Target, a DUF3850 domain-containing protein from Eubacteriales: MEIIGISYVTKNGKTNYTLEVADDFPHYFQNAEAGRYAVGKKSESIYVGSLDCSQLKVGMEIEIIYDRMCTLANGKTYQPIKRIEVLTK

Starting design, an 89-residue helical minibinder: SNNMSIKELLEDMAPAIKYSSILKKIAKKKKAKKVLEKYIKEVAKAEGDEDKRMKTVLKYAAKLDKLMKEFSLNQIIQALFMMADLINA

Co-folded model of the target and the binder:
């Protein structure tokens, strides 16, 4: 996914980041037989908190590395973000 | 001193438009707003205890997921983590 925006809030000396990213539409949006079409990229906001984003820039290609899955009391699952990896060749 | 108000959180979350929008919509529903106000008080007491903080976020995310059908569980969790970071800052 590509970084298309970086925002942050600094409060009491702590900085917390939100990334705006662009990536491909899911496969089911690219199904002409089902009448679903998409062009371009889908954008998403990702709250990354206090993870170190100091070397991240708009235009960089990244991968989000998730931690172990947590199961909530309602049976749904969630994976915390572990780190952000910059993709180089 | 007093816990952060929803108004104060909205002001601090404003750069992250996605998450401030989620908070605004939660605050418009009477039942969801009451759940959110309890979350703010409880997560403030979890400062410095990462296990308690995580359990608090996931507990209230499950409650809000039932009340806010327009958001995914992950969106609710990320909004609650951003709030926790601001409240505990």
């Amino acid at each position: 996914m590509e970084i298309i925006g970086i925002s942050y809030v600094t409060k009491n000396g702590k900085t917390n980041y939100t990334l705006e990213v662009a990536d491909d539409f899911p496969h089911y949006f690219q199904n002409a037989e089902a009448g679903r079409y998409a062009v371009g990229k889908k954008s998403e906001s990702i709250y990354v908190g206090s993870l170190d984003c100091s070397q991240l820039k708009v235009g960089m290609e990244i991968e989000i590395i998730y931690d172990r899955m947590c199961t909530l009391a309602n049976g749904k699952t969630y994976q915390p973000i572990k780190r952000i990896e910059v993709l180089t060749k | 001193s007093n816990n952060m108000s929803i108004k104060e959180l909205l002001e601090d979350m404003a750069p992250a438009i996605k998450y401030s929008s989620i908070l605004k919509k939660i605050a418009k529903k009477k039942k969801a707003k009451k759940v959110l106000e309890k979350y703010i008080k409880e997560v403030a007491k979890a400062e410095g205890d990462e296990d308690k903080r995580m359990k608090t976020v996931l507990k209230y995310a499950a409650k809000l997921d039932k009340l806010m059908k327009e958001f995914s569980l992950n969106q609710i969790i990320q909004a609650l983590f951003m709030m926790a970071d601001l409240i505990n800052a």

The site lay mostly on the target's strands. Target Tyr47 met binder Tyr19 and several side chains of the binder's fifth helix, while target Leu72 and Tyr78 offered nonpolar surface to the fourth and fifth helices. Target Lys11 and Lys76 formed salt bridges with binder Asp12 and Asp65, respectively. All structures and binding effects described here were computed, not measured. Each trial edited the current lead, meaning the best binder design so far, and was compared with it.

Trial 1 changed alanine 16 to tyrosine and tyrosine 19 to glutamate, and predicted binding was about the same. Tyr19 had packed against target Thr18, Ser45 and Tyr47 and hydrogen-bonded to the backbone there, whereas Glu19 held no lasting contact. Loop position 16 moved from target Thr18 to Lys11. Binder Pro15 and Lys18 lost contacts, but Met54, Leu58 and Gln78 gained some, which may have offset the losses. The starting design remained the current lead.

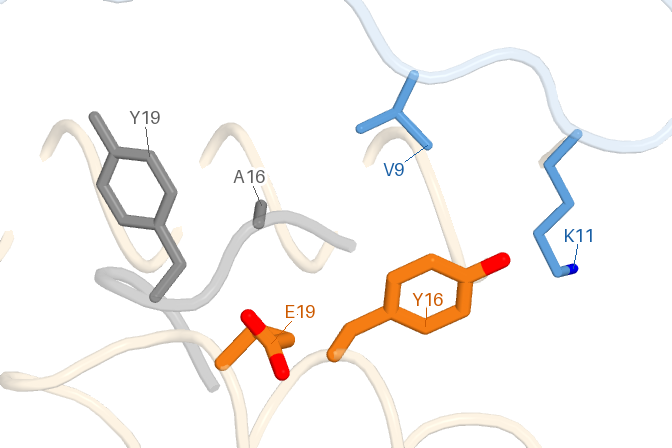
Alanine 16 to tyrosine and tyrosine 19 to glutamate near target Val9 and Lys11, with the old binder laid onto the new pose (old side chains gray, new ones orange, target residues blue). Only one of the repeated predictions is pictured each time, with dashes for its possible hydrogen bonds; the text goes by what most predictions agree on, which may be fewer bonds.

Trial 2 changed glutamine 78 to methionine and methionine 82 to phenylalanine, both in the fifth helix, and the variant was predicted to bind better. Both positions kept their packing against target Tyr47, and Met78 also reached target Ile46. A flexible nonpolar chain and an aromatic ring plausibly suited this hydrophobic surface, although their contributions could not be separated. Both edits were carried forward.

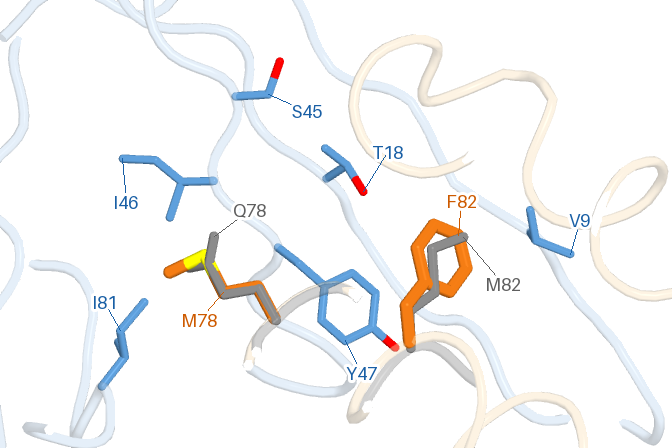
Glutamine 78 to methionine and methionine 82 to phenylalanine, with target Val9, Ile46 and Tyr47.

In trial 3, phenylalanine 82 to tyrosine and aspartate 85 to threonine gave a design expected to be a far weaker binder. It could not be placed reliably on the target. In the current lead, Phe82 packed against target Tyr47, and Asp85 hydrogen-bonded to that residue while touching target Asn16. Threonine may have been unable to keep the bond, or the added hydroxyl at 82 may have lacked a partner.

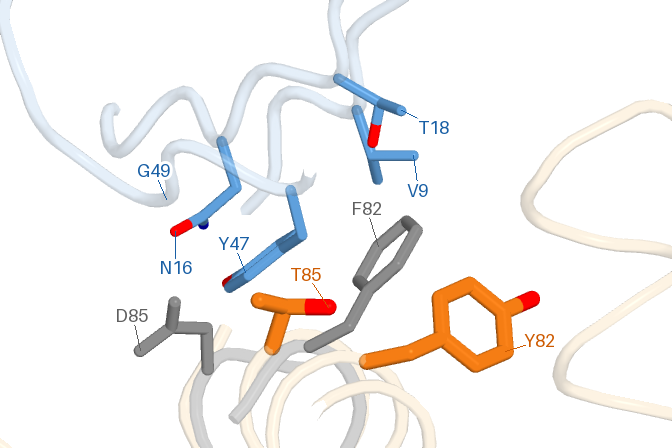
Phenylalanine 82 to tyrosine and aspartate 85 to threonine, with target Val9, Asn16 and Tyr47.

Trial 4 combined aspartate 12 to glutamate with proline 15 to leucine, and predicted binding was much worse. No dependable model of the complex emerged. Asp12, in the first helix, had paired with target Lys11, and Pro15 had rested on target Val9. Glutamate kept the charge but lengthened the side chain, while leucine removed proline's restraint on the loop, so either could have disturbed the local geometry.

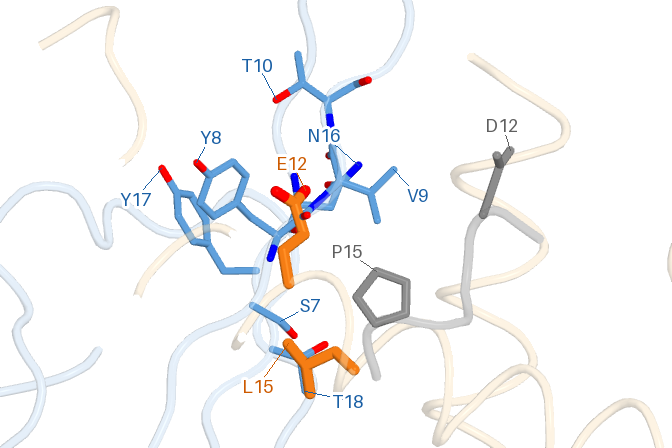
Aspartate 12 to glutamate and proline 15 to leucine, laid onto the earlier pose near target Ser7, Val9 and Thr18.

Trial 5, tyrosine 19 to phenylalanine with methionine 78 to asparagine, was predicted to bind worse. Phe19 gave up the hydrogen bonds to the backbone of target Ser45 and Tyr47, but kept the packing and added target Ile46. The shorter, polar Asn78 touched Tyr47 and no longer reached Ile46. Either loss could have been responsible, and neither edit was kept.

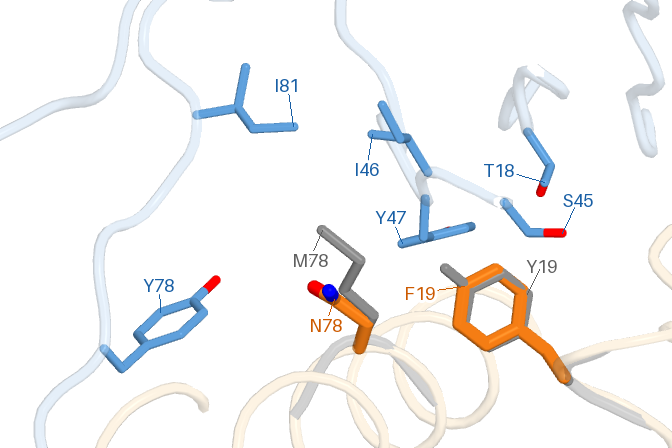
Tyrosine 19 to phenylalanine and methionine 78 to asparagine, with target Thr18, Ser45, Ile46 and Tyr47.

Trial 6 changed lysine 18 to tyrosine and isoleucine 77 to phenylalanine, producing what was expected to be a much weaker binder. Its position on the target was uncertain. Lys18, in the second helix, had lain against target Ser45, and Ile77 against target Tyr78. Both replacements introduced rigid rings, and crowding at either spot was a possible cause.

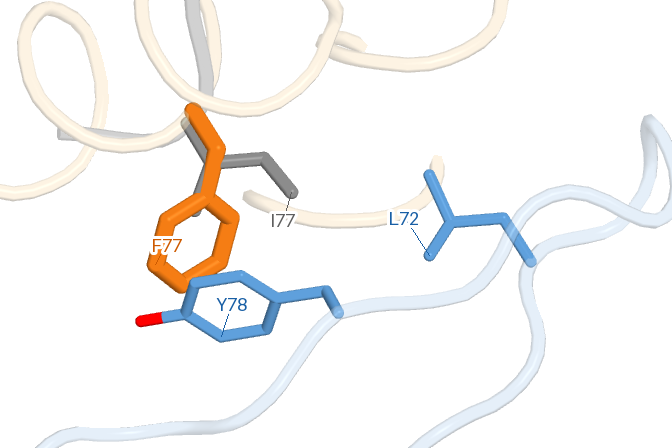
Isoleucine 77 to phenylalanine, laid onto the earlier pose beside target Leu72 and Tyr78.

With methionine 4 to isoleucine and lysine 18 to glutamine, trial 7 was expected to be a weaker binder. Gln18 still packed on target Ser45 and added hydrogen bonds to it, including to its backbone. However, position 4 lost its faint contact with target Lys11, and binder Leu86 lost a backbone hydrogen bond to that same lysine. The new bonds may have added little, since polar groups at an exposed edge can bond to water instead.

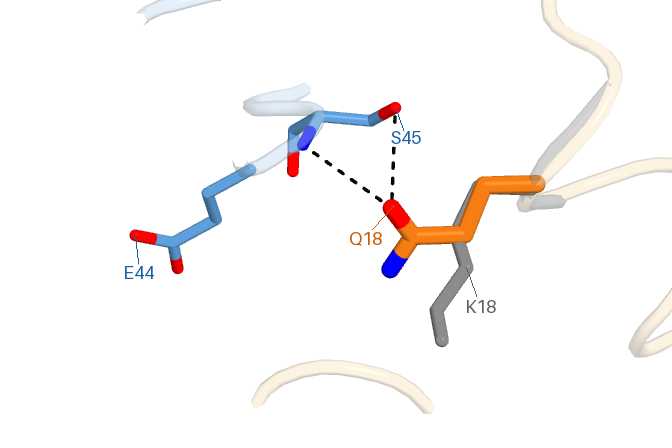
Lysine 18 to glutamine, with target Glu44 and Ser45.

Trial 8 changed leucine 58 to isoleucine and asparagine 88 to leucine, and the design was predicted to bind worse. Position 58, in the fourth helix, packed on target Leu72 before and after, and position 88 only grazed target Lys14 in both forms. The contacts did not explain the decline, though isoleucine's branching near the backbone generally suits a helix less well than leucine.

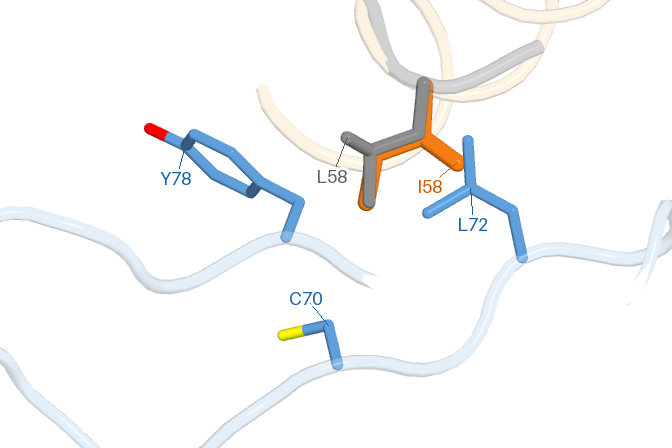
Leucine 58 to isoleucine, with target Cys70, Leu72 and Tyr78.

In trial 9, serine 1 to threonine accompanied leucine 58 to isoleucine, and predicted binding fell sharply. The model gave no trustworthy arrangement of the two proteins. Ser1 had only brushed target Lys11 and Asn12, while Leu58 had packed on target Leu72. Two setbacks sharing Ile58 cast suspicion on that edit, but did not explain why this one was larger.

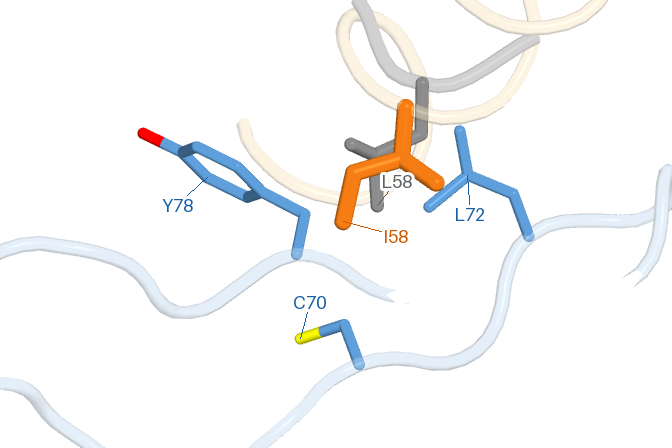
Leucine 58 to isoleucine, shown near target Cys70, Leu72 and Tyr78.

Trial 10 paired lysine 18 to glutamine with leucine 73 to glutamate and was predicted to bind far worse. No reliable bound structure was obtained. Lys18 had contacted target Ser45, and Leu73, in the fifth helix, had packed against target Leu72 and Lys76. A carboxylate beside Leu72 could have been costly to bury despite the nearby lysine, although the edit at 18 may also have contributed.

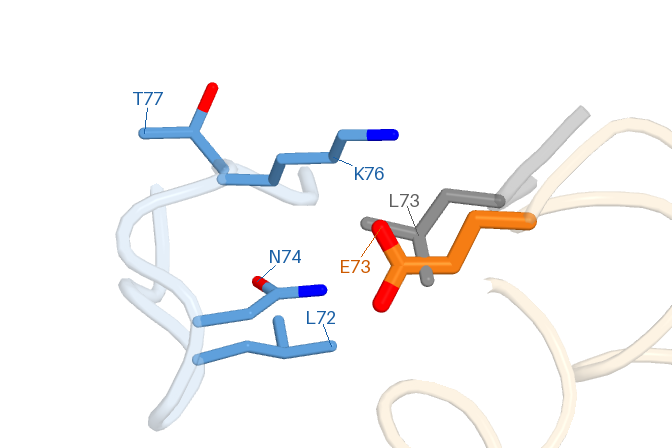
Leucine 73 to glutamate, laid onto the earlier pose near target Leu72, Asn74, Lys76 and Thr77.

Leucine 73 to glutamine and methionine 78 to asparagine, in trial 11, yielded a design expected to be a far weaker binder. Gln73 retained both of leucine's neighbors and added a hydrogen bond to the backbone of target Thr77, while Asn78 again fell short of target Ile46. Binder Ala16 lost target Thr18 and binder Tyr19 lost target Ser45, though Asp12, Lys18 and Met54 of the binder gained contacts. The gains apparently did not repay the replacement of two hydrophobic side chains with amides.

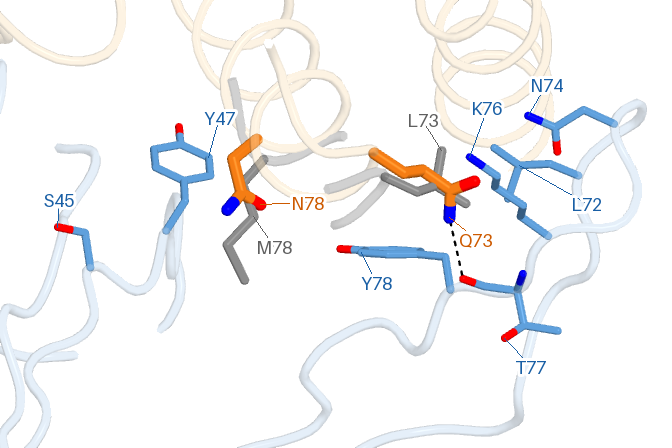
Leucine 73 to glutamine and methionine 78 to asparagine, with target Tyr47, Leu72, Lys76 and Thr77.

Trial 12 changed tyrosine 19 to phenylalanine and methionine 54 to phenylalanine, and the result was expected to be a stronger binder. Phe19 again traded backbone hydrogen bonds for packing that included target Ile46. Met54, in the fourth helix, had made no consistent contact, whereas Phe54 packed against target Cys70 and Pro80. Binder Leu58 also picked up target Tyr78. The new nonpolar patch offered a plausible explanation, though neither edit was tested alone, and the result suggested that Asn78 had been the liability in trial 5. This design became the current lead.

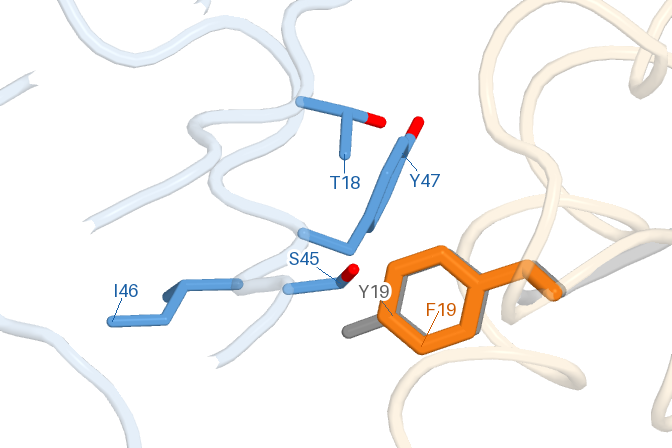
Tyrosine 19 to phenylalanine, with target Thr18, Ser45, Ile46 and Tyr47.

Trial 13, methionine 78 to glutamine with phenylalanine 81 to methionine, left predicted binding essentially unchanged. Gln78 exchanged packing on target Ile46 for a hydrogen bond to the backbone of target Tyr47, a bond that the shorter asparagine had not made. Met81 kept Tyr47 but lost target Tyr78, as did binder Leu58. Both positions seemed to tolerate a long, flexible side chain, but the edits were not kept.

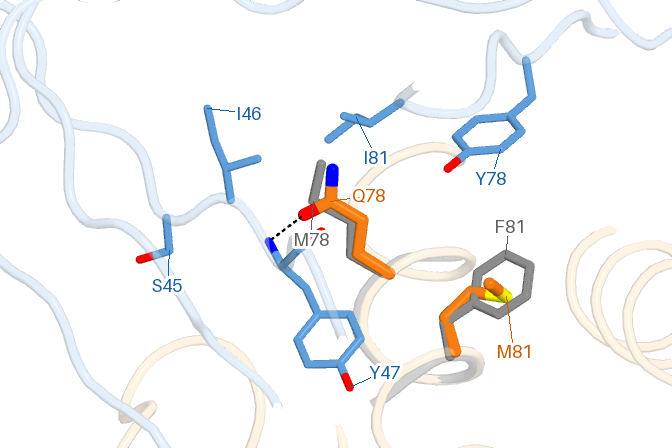
Methionine 78 to glutamine and phenylalanine 81 to methionine, with target Ile46, Tyr47 and Tyr78.

Trial 14 changed methionine 4 to aspartate and leucine 73 to tyrosine, and the variant was predicted to bind worse. Asp4 lost the marginal contact with target Lys11, while Tyr73 packed on target Leu72 and Lys76 just as leucine had. These contacts revealed no clear cause, although a larger ring with a polar tip may have fitted less well.

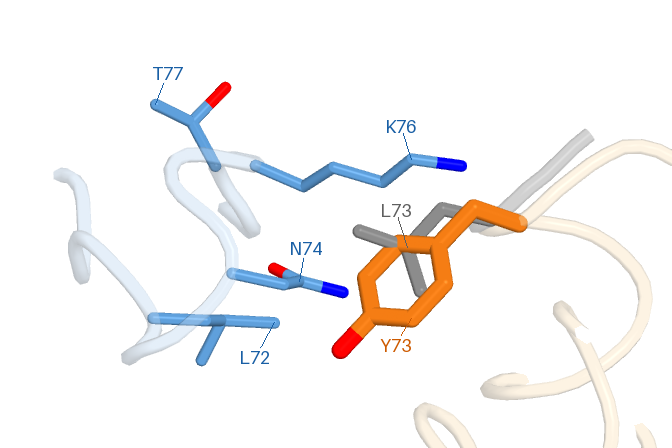
Leucine 73 to tyrosine, with target Leu72, Asn74, Lys76 and Thr77.

For proline 15 to valine and methionine 78 to glutamine, in trial 15, the prediction was about equal binding. Val15 packed against target Ser7, which proline had only skimmed, and Gln78 again swapped target Ile46 for the backbone bond to target Tyr47. Proline therefore appeared dispensable in this loop. Glutamine's repeated tolerance hinted that Phe82 had mattered more than Met78 in trial 2. The current lead was retained.

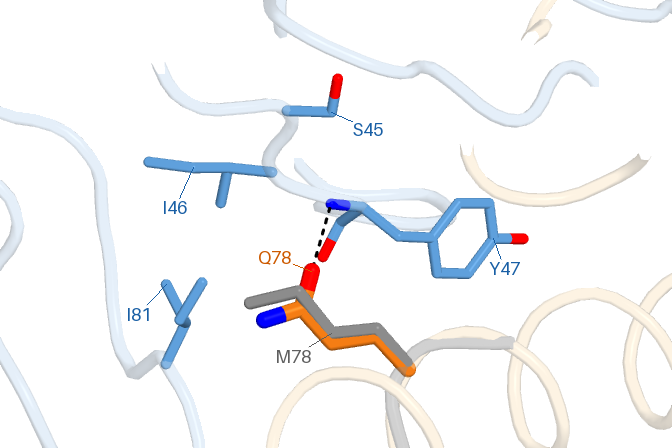
Methionine 78 to glutamine, with target Ser45, Ile46, Tyr47 and Ile81.

Trial 16 changed tyrosine 39 to phenylalanine and phenylalanine 81 to methionine, with no clear effect on predicted binding. Position 39, in the third helix, had no stable target contact in either form. Met81 again held target Tyr47 without target Tyr78, which binder Asn74 now touched. Binder Phe54, Leu58 and Phe82 lost target Pro80, Tyr78 and Val9, respectively, suggesting that these particular contacts were not essential. Neither edit was adopted.

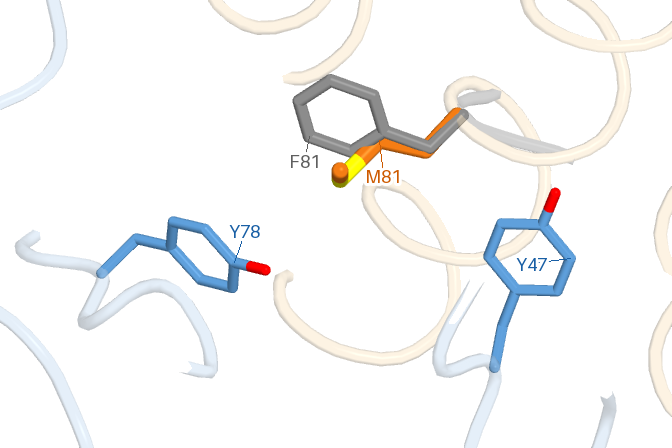
Phenylalanine 81 to methionine, with target Tyr47 and Tyr78.

Trial 17 combined lysine 18 to glutamine with phenylalanine 19 to valine, and the design was predicted to bind much worse. Gln18 hydrogen-bonded to target Ser45, but Val19 lost target Ile46 and Tyr47 and scarcely reached Thr18 and Ser45. Binder Phe82 also lost target Val9. Removing the ring probably left the strand surface poorly covered. However, Gln18 had accompanied two earlier declines, and Glu19 had been tolerated alongside Tyr16 in trial 1, so ring loss alone was not established as the cause.

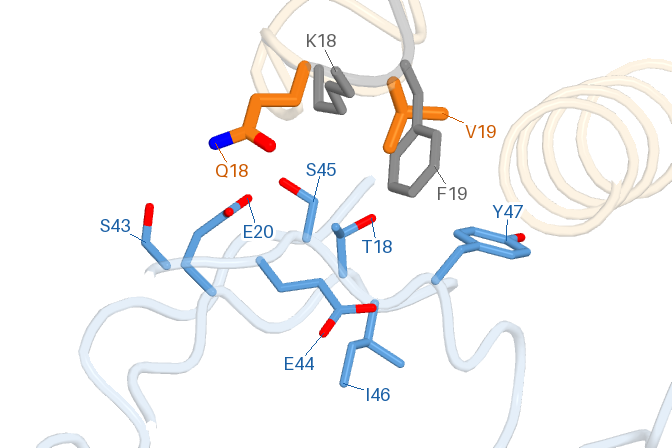
Lysine 18 to glutamine and phenylalanine 19 to valine, with target Thr18, Ser45, Ile46 and Tyr47.

The best design overall came from trial 12. It carried tyrosine 19 to phenylalanine, methionine 54 to phenylalanine, glutamine 78 to methionine and methionine 82 to phenylalanine. Its interface was modelled with confidence, and it was predicted to bind far better than the starting design.

Final design: SNNMSIKELLEDMAPAIKFSSILKKIAKKKKAKKVLEKYIKEVAKAEGDEDKRFKTVLKYAAKLDKLMKEFSLNQIIMALFFMADLINA

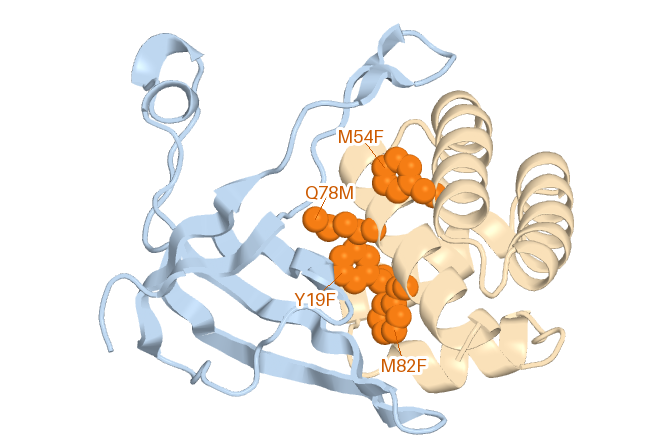
The whole final complex, with the target pale blue, the binder pale orange and side chains that differ from the start as orange spheres.

For this target, the predictions favored broad nonpolar coverage around its Tyr47, supplied by phenylalanines at binder positions 19 and 82, methionine or glutamine at 78, and phenylalanine or methionine at 81. They also favored covering target Cys70, Leu72, Tyr78 and Pro80 with binder Phe54, Leu58, Leu73 and Ile77. Around this core, the preferred design kept binder Asp12 and Asp65 paired with target Lys11 and Lys76, binder Asp85 bonded to target Tyr47, and binder Lys18 against target Ser45.

Because edits came in pairs, the warnings were provisional. The predictions most consistently disfavored asparagine at binder position 78, isoleucine at 58, polar or bulky replacements for Leu73, and replacing Lys18. Valine at 19, phenylalanine at 77, and the pairings of Tyr82 with Thr85 and Glu12 with Leu15 each appeared in one large predicted loss. Added hydrogen bonds did not by themselves signal better predicted binding, whereas both predicted gains came with wider hydrophobic packing.